The target is a fungal-type protein kinase domain-containing protein from Eurotiomycetidae, and this sequence may be just one domain of it: MVAPPGIPTENTNKTPNTTNSHYSYRDITDVSPWPEFTYAHIMQRYVNVLQQTQIASEPMPNTPVPAIKTEPMFAFRFNTYIHNRLRRALRAGFQRLAPQLANLHLTPMTVDVGDAATIVDNFRPDIAFFQAGSAMGTSPNRCPGDLKVSWKWGSGWKTALDELDRREFYQVLSQVNYYMKQNNARYGFVLTDTELVPIKRLDGNGRLLLAQPIQWETKGPERLTILLGLWYLGMLGAANNDWRLL

The starting design is a 69-residue minibinder: QTLDDLSDEEKLRFLRRLAKKMGPEAERLLAEFLAKRGGKPITEEEFFKLGMALMNVDEAREAREAAQQ

A model of the two together, with the target as the first chain:
Amino acid sequence: MVAPPGIPTENTNKTPNTTNSHYSYRDITDVSPWPEFTYAHIMQRYVNVLQQTQIASEPMPNTPVPAIKTEPMFAFRFNTYIHNRLRRALRAGFQRLAPQLANLHLTPMTVDVGDAATIVDNFRPDIAFFQAGSAMGTSPNRCPGDLKVSWKWGSGWKTALDELDRREFYQVLSQVNYYMKQNNARYGFVLTDTELVPIKRLDGNGRLLLAQPIQWETKGPERLTILLGLWYLGMLGAANNDWRLL
Amino acid sequence: QTLDDLSDEEKLRFLRRLAKKMGPEAERLLAEFLAKRGGKPITEEEFFKLGMALMNVDEAREAREAAQQ
């Protein structure tokens, strides 16, 4: 319901995304739409939980939102506007679902930096969804996510005129795909200062489904907001019979 | 019921991750802050101020790297 304020950018510096020997843009062999990631489908599954859950909203700062110039600056904005609210929303949803958890095959989930979940081969996704109440580093990351900045990656780059931008589109997806493979996770995401892009793996061979981008400023009734989208990714990760792709 | 704030452990995990992404200067700044605190809990105000200080260090690093290209 509550949307984060738009994040200004200033004096940005476009540089290539990080590479390493364990993944590359060539790993991604197909990217197709994920049509079921919609407000309507989310409400069809969880309307009773969402209607009965009162998610506390935090007041927004009264001062102007500072511009960002780097990815770590965006990471701090994510922490300021999203992390606490998402954690509360997950807790409220699982408190409402508590009597049905076993019947629905759900594990309560929380969200934190990737270091809080199991770290595989020193790879640390920016964001982890993992079993609530678990000892640090002992629960698998059931939905790895990465934070990027909009001047280095965007969903529209799949069809960019510049080949290098098209390559960067697949390079970032290969990074998140690698995290998902390491954790046997079916679901993941990329979040930027302008959009959330949920990801679903079809197989172990680089075929991905991407949801319609969810704009950062999307707000109002019956809208798929950043907070609702991330909350639903947490619910997908909670599904014991679905979150794994072996 | 509202459990609104990050715990000290959550705040520290976030700050350490942030400083690691930013590089050695940011890591030194964080280590100096933590050493001065003697294990005291981090207030919300201190968390915000430290985050802003780390971002200033990172902005300066980015500017230096951009000028070298």

The site on the target includes helical residues from E71 to R87, strand residues such as D112, V113 and D126, and loop residues such as T70, D115, R124 and M136. All structures and binding effects here are computed predictions, not experimental measurements.

Every substitution is in the binder. Each mutant is built on and compared with the reference, meaning the best design so far. At first that is the starting design, which the modelling cannot place confidently on the target.

Problem: Can I order E10Q with F48H without worrying about losing binding?

Solution: Yes, predicted binding holds steady, though from an uncertain baseline. The pair removes a negative charge from helix 1 and makes an aromatic position in helix 3 more polar. Neither design docks convincingly, so there are no contacts to compare. The reference stays.

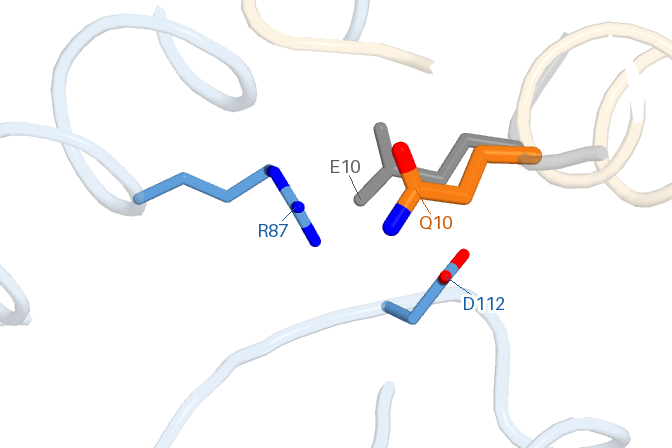
E10Q near target R87 and D112, with the old side chain in gray, the new one in orange and target residues in blue. Each close-up shows one of several predicted models, with close polar atoms joined by dashes; the text counts only contacts that most of the models share.

Problem: Does E62K strengthen or weaken the complex with the target?

Solution: It is predicted to do neither. The charge reverses at a helix 3 position that had no reliable placement, and the new lysine only grazes target T70. The substitution is not kept.

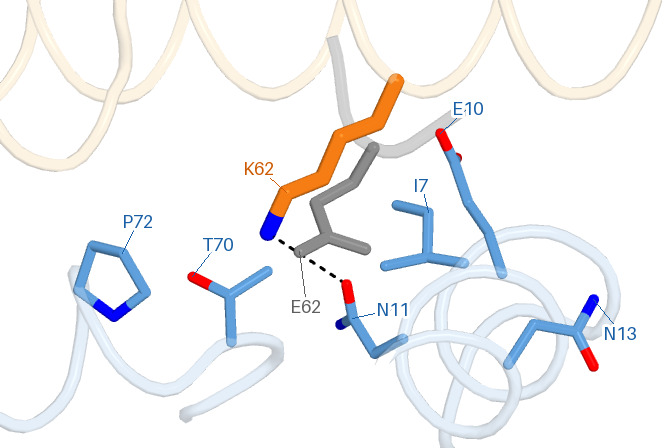
E62K, with target residues including T70 and P72.

Problem: How would you characterise the binding outcome of D5W?

Solution: Predicted binding is essentially unchanged. Where the loop aspartate had no dependable contacts, W5 shows a backbone hydrogen bond to target R87. Such a bond does not use the indole ring, so the large side chain seems to add little. The starting design remains the reference.

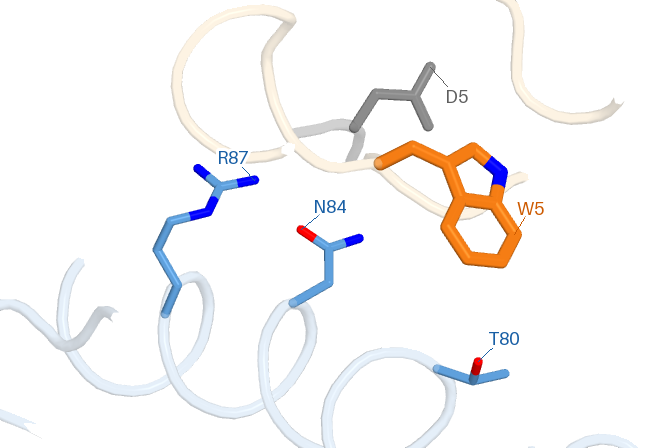
D5W beside target T80, N84 and R87.

Problem: Quick sanity check on F47Y: gain, loss, or wash?

Solution: A predicted gain. The binder now settles into a defined pose, with Y47 in helix 3 lying against target F76 and hydrogen bonding to target N79 and T80. Tyrosine keeps the ring and adds a hydroxyl, which plausibly suits a spot where greasy and polar groups meet. This mutant becomes the reference.

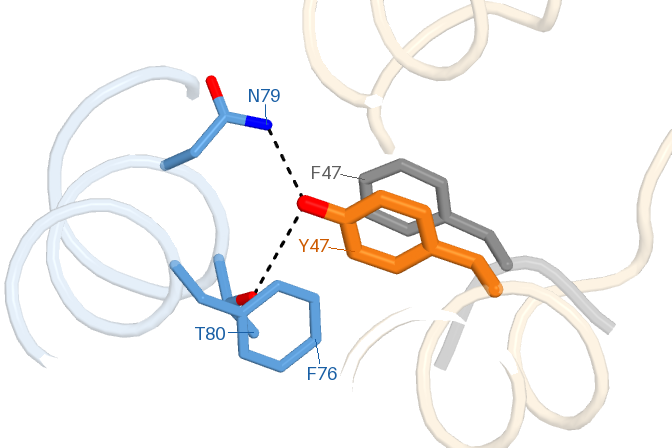
F47Y with target F76, N79 and T80.

Problem: Should I expect L3D, L18R, M52H and E62I together to boost binding?

Solution: No, expect a steep decline in predicted binding. In the reference, L18 in helix 1 rests on target P72 and M52 in helix 3 on target P66, while loop residue L3 and helix 3 residue E62 only brush target R87 and T70, respectively. The mutant has no reliable pose. Putting charged or polar groups against two prolines may be the trouble, but the four effects cannot be separated. None is kept.

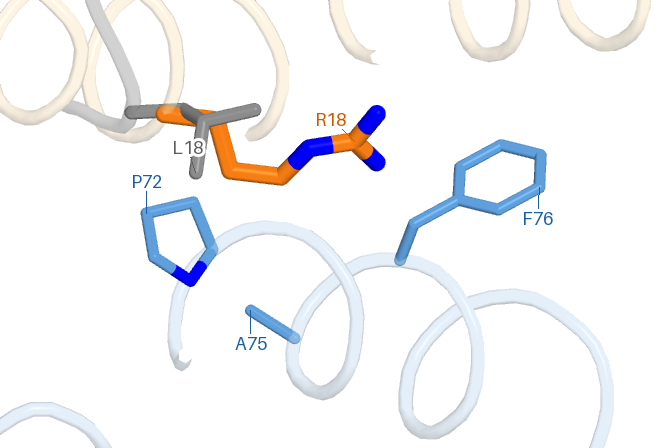
L18R near target P72, A75 and F76.

Problem: What happens to binding of the target when the binder carries R13E and F14R?

Solution: Predicted binding deteriorates sharply, and the pose is lost. Both positions are in helix 1. R13 had formed a salt bridge with target D112 and also lain against target V113, A116 and M136. F14 had covered target A75, F76, N79 and V113. An acid facing an acid and a charge in a largely nonpolar patch could each be harmful. The reference stays.

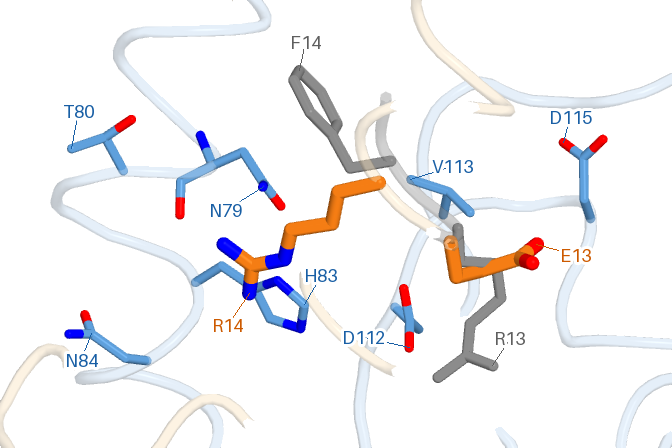
F14R and R13E laid onto the earlier design's pose, with target residues including N79, D112 and V113.

Problem: With Y47 now in place, can I order E62K without worrying about losing binding?

Solution: Yes, binding is predicted to improve. E62 had only skimmed target T70, K62 has no consistent partner, and R13 loses its contact with target A116, so the contacts do not explain the gain. The same substitution was neutral in the starting design, a reminder that background matters. E62K joins the reference.

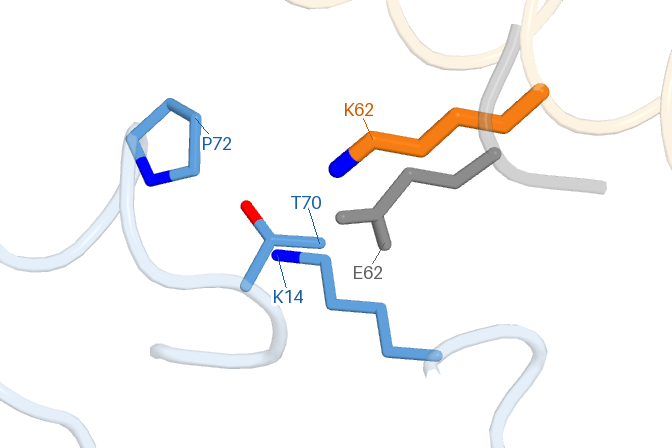
E62K with target K14, T70 and P72.

Problem: Does R13K strengthen or weaken the complex?

Solution: It weakens the modelled complex greatly. R13 lies against target D112 and M136 and forms a salt bridge with the former, whereas the lysine mutant cannot be placed confidently. Positive charge alone is apparently not enough: arginine's reach and its flat guanidinium, which donates several hydrogen bonds, may be needed. R13 stays.

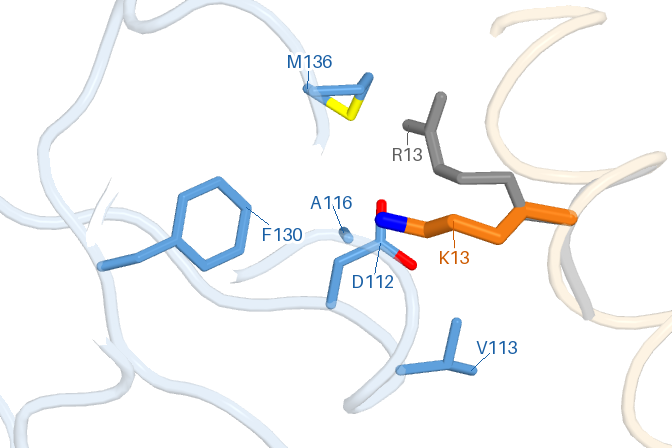
R13K laid onto the earlier design's pose, near target D112, V113 and M136.

Problem: How would you characterise the binding outcome of R17E?

Solution: Predicted binding is severely impaired. From helix 1, R17 forms salt bridges with target D115 and D126, hydrogen bonds to the target backbone at R124 and P125, and presses against target V113, R124 and D126. With glutamate, no dependable pose remains. A carboxylate would probably be repelled by the two aspartates. The reference is unchanged.

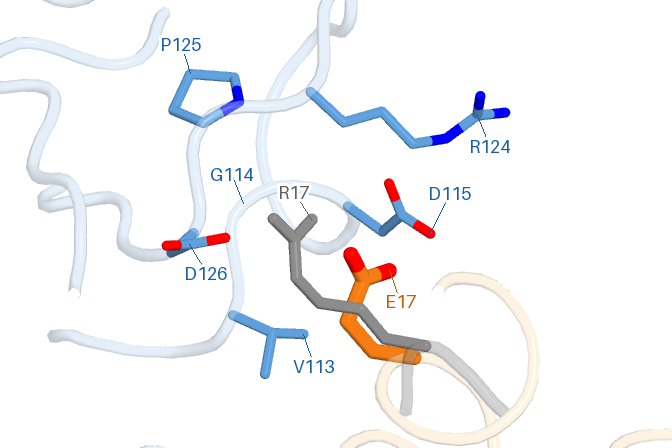
R17E among target V113, D115, R124, P125 and D126.

Problem: Is F14Y a gain, a loss, or a wash?

Solution: A large predicted loss. F14 sits against target A75, F76, N79 and V113, and adding one hydroxyl leaves the binder without a convincing placement. Unlike position 47, this spot may offer the hydroxyl neither room nor a suitable partner. The substitution is dropped.

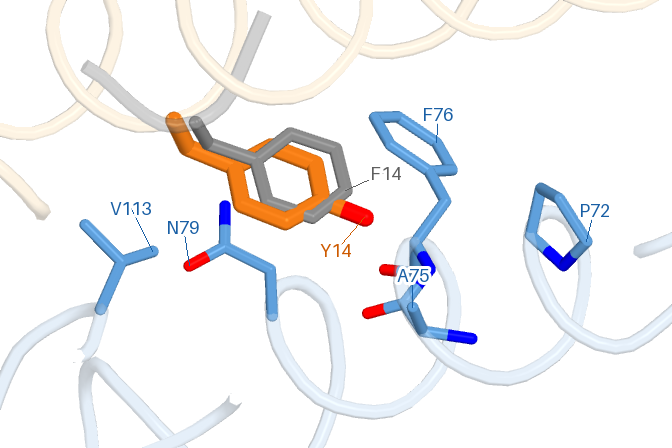
F14Y with target P72, A75, F76, N79 and V113.

Problem: Should I expect F48L to boost binding?

Solution: No, a decline is predicted. F48 in helix 3 touches both target F76 and T80, while leucine reaches only F76. The smaller side chain probably covers too little of the target helix, so F48 stays.

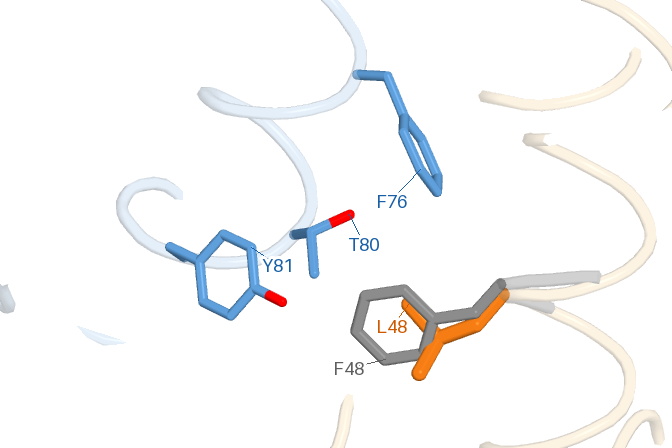
F48L facing target F76, T80 and Y81.

Problem: What happens to binding when the binder carries F14R, R17E, Y47F and D58E?

Solution: Predicted binding falls a long way, and the docking becomes unreliable. The mutant puts a charge where F14 met target F76 and V113, turns an acid toward target D115 and D126, and removes the hydroxyl that bonded to target N79 and T80. D58, in helix 3, had only grazed target P72. R17E alone gave a similar collapse, so little can be learned about the other three. All are discarded.

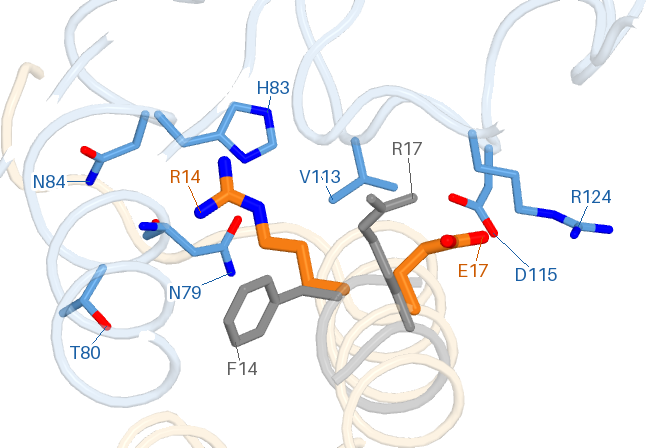
R17E and F14R laid onto the earlier design's pose, with target residues including N79, V113, D115 and R124.

Problem: Can I order R13D without worrying about losing binding?

Solution: No, binding is predicted to drop heavily. The pose disappears, and with it R13's salt bridge to target D112 and contact with target M136. Aspartate is short and carries the same charge as D112. Since lysine fared badly too, the position seems to need arginine specifically, and the reference keeps it.

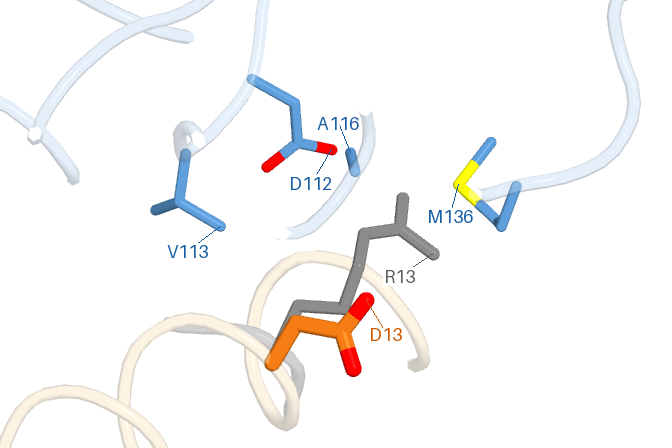
R13D laid onto the earlier design's pose, near target D112, V113, A116 and M136.

Problem: Do R13K, F14L, F48W and E59L together strengthen or weaken the complex?

Solution: They weaken it greatly in the prediction, leaving no trustworthy pose. The substitutions alter the partner of target D112 and both phenylalanines that lie on target F76. E59, in helix 3, had only fringe contact with target T70 and M73. R13K is as damaging by itself, so this is no verdict on L14, W48 or L59. The reference stays.

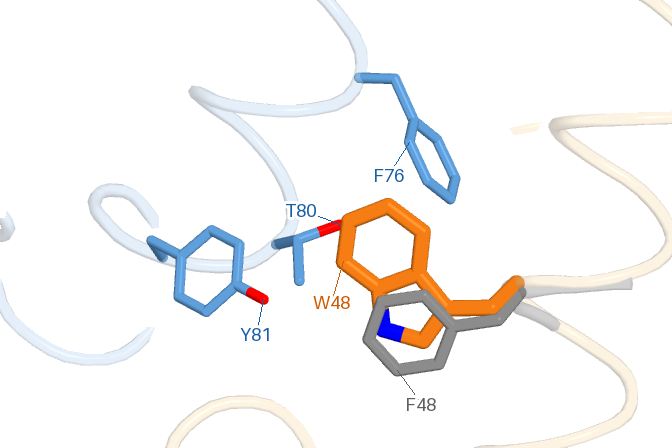
F48W laid onto the earlier design's pose, with target F76, T80 and Y81.

Problem: How would you characterise the binding outcome of F14I with R17A?

Solution: Predicted binding improves. I14 keeps the contacts with target F76 and N79 but gives up A75 and V113. A17 touches only target V113, shedding all the arginine's salt bridges and hydrogen bonds.

The pose also shifts. Binder L3 gains contact with target T80, and binder D5 meets target N84 and forms a salt bridge with target R88. Meanwhile binder D4 loses a backbone hydrogen bond to target N84, and binder L6 leaves target N79 and H83. Two smaller side chains may let helix 1 seat differently, though neither can be credited alone. R17 is dispensable in this setting, which suggests that R17E suffered from its added negative charge. Both substitutions enter the reference.

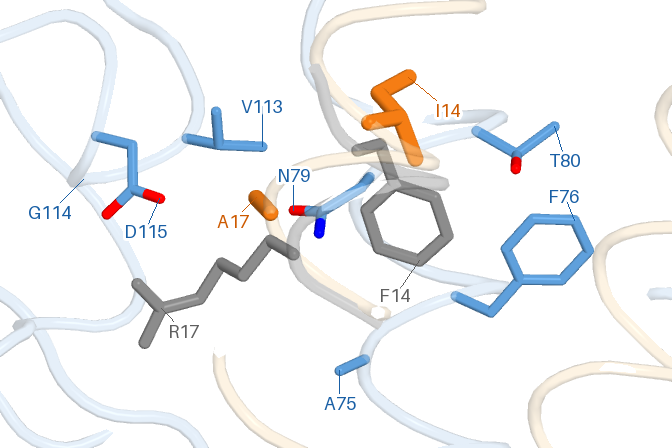
R17A and F14I, with target residues including F76, N79, V113 and D115.

Problem: Is K20E a gain, a loss, or a wash?

Solution: A predicted loss. K20 in helix 1 sits close to the like charge of target R124. Glutamate turns that into a salt bridge but brings its own charge near target D115. The new repulsion may outweigh the new attraction, and the substitution is not kept.

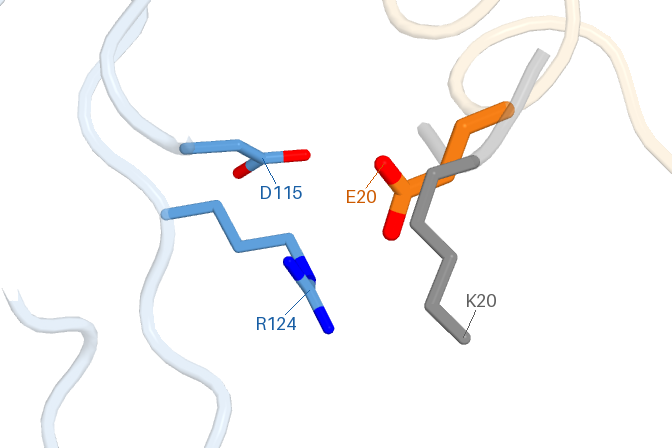
K20E with target D115 and R124.

Problem: Should I expect K20R to boost binding?

Solution: No, the prediction is about level. Unlike the lysine, R20 forms a salt bridge with target D115 and lies against target R124, but the two positive charges are still close. The effects may roughly cancel. The reference stays.

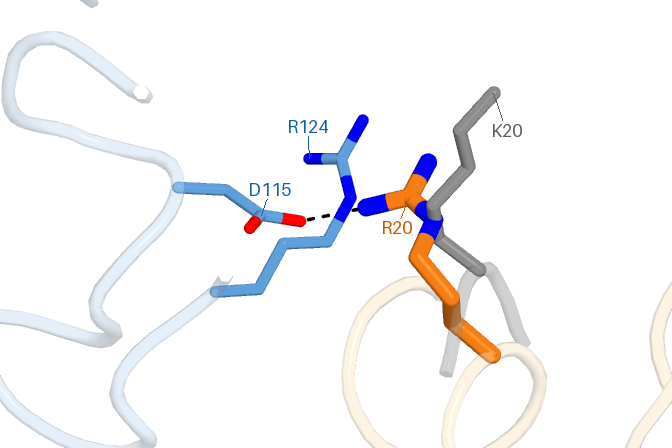
K20R with target D115 and R124.

Problem: What happens to binding when the binder carries K20R, M22V, M55L and E59A?

Solution: Binding is predicted to improve. R20 again pairs with target D115 while lying next to target R124. V22 in helix 1 keeps the methionine's contact with target P72. In helix 3, position 55 moves from target M73 and F76 to P72 and M73, and A59 gives up a faint touch on target T70. Binder K21 gains contact with target P72, while binder L3 leaves target T80.

Branched side chains, less flexible than methionine, may fit better around P72. K20R alone was neutral, so the gain presumably involves the other substitutions, but none is isolated. All four are carried forward.

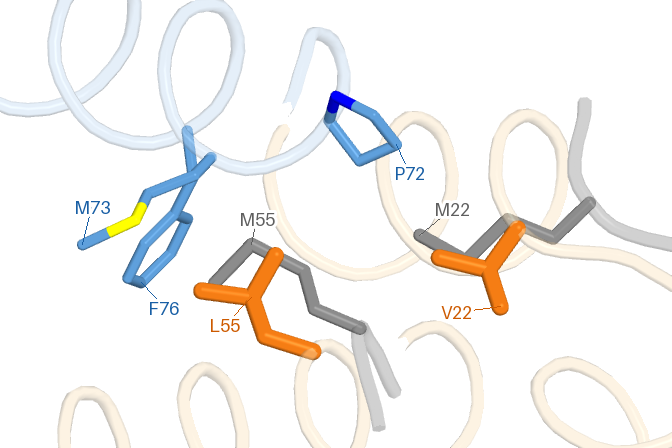
M55L and M22V with target P72, M73 and F76.

This last mutant is the best design overall, and its predicted binding is far better than the starting design's. It carries F14I, R17A, K20R, M22V, F47Y, M55L, E59A and E62K, and its modelled interface is confident.

Final sequence: QTLDDLSDEEKLRILRALARKVGPEAERLLAEFLAKRGGKPITEEEYFKLGMALLNVDAARKAREAAQQ

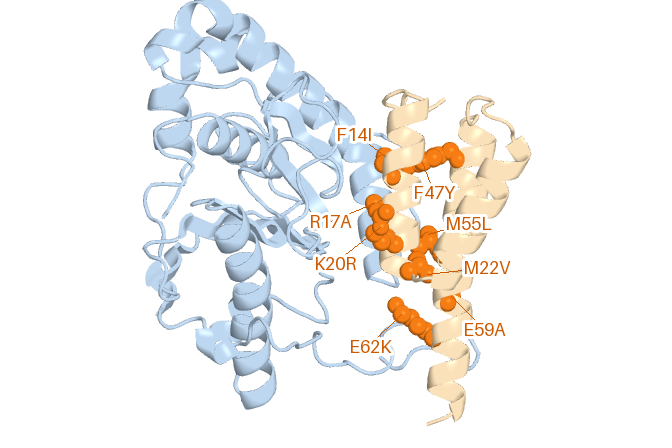
The whole final complex, with the target in pale blue, the binder in pale orange and the side chains that differ from the start as orange spheres.

For this target, the predictions favor a nonpolar face, built from binder helices 1 and 3, laid over target P72, M73 and F76. Binder I14, L18, V22 and L55 supply aliphatic packing, with a small A17 against target V113. They favor two aromatics beside these: Y47, whose hydroxyl bonds to target T80, and F48, which spans target F76, T80 and Y81.

Around that core, they favor matched charges, above all arginine at binder position 13 against target D112. In the final model, binder E10 also pairs with target R87, R20 with target D115, and K21 with target E71 and D126, although no mutant shows that these pairs help individually.

The predictions disfavor replacing R13, even with lysine, and placing acids at binder position 17 or 20, near the target's aspartates. They also disfavor tyrosine at 14, leucine at 48 and, less certainly, charges in the nonpolar face. Extra salt bridges do not guarantee better predicted binding here, and a close fit appears to matter at least as much.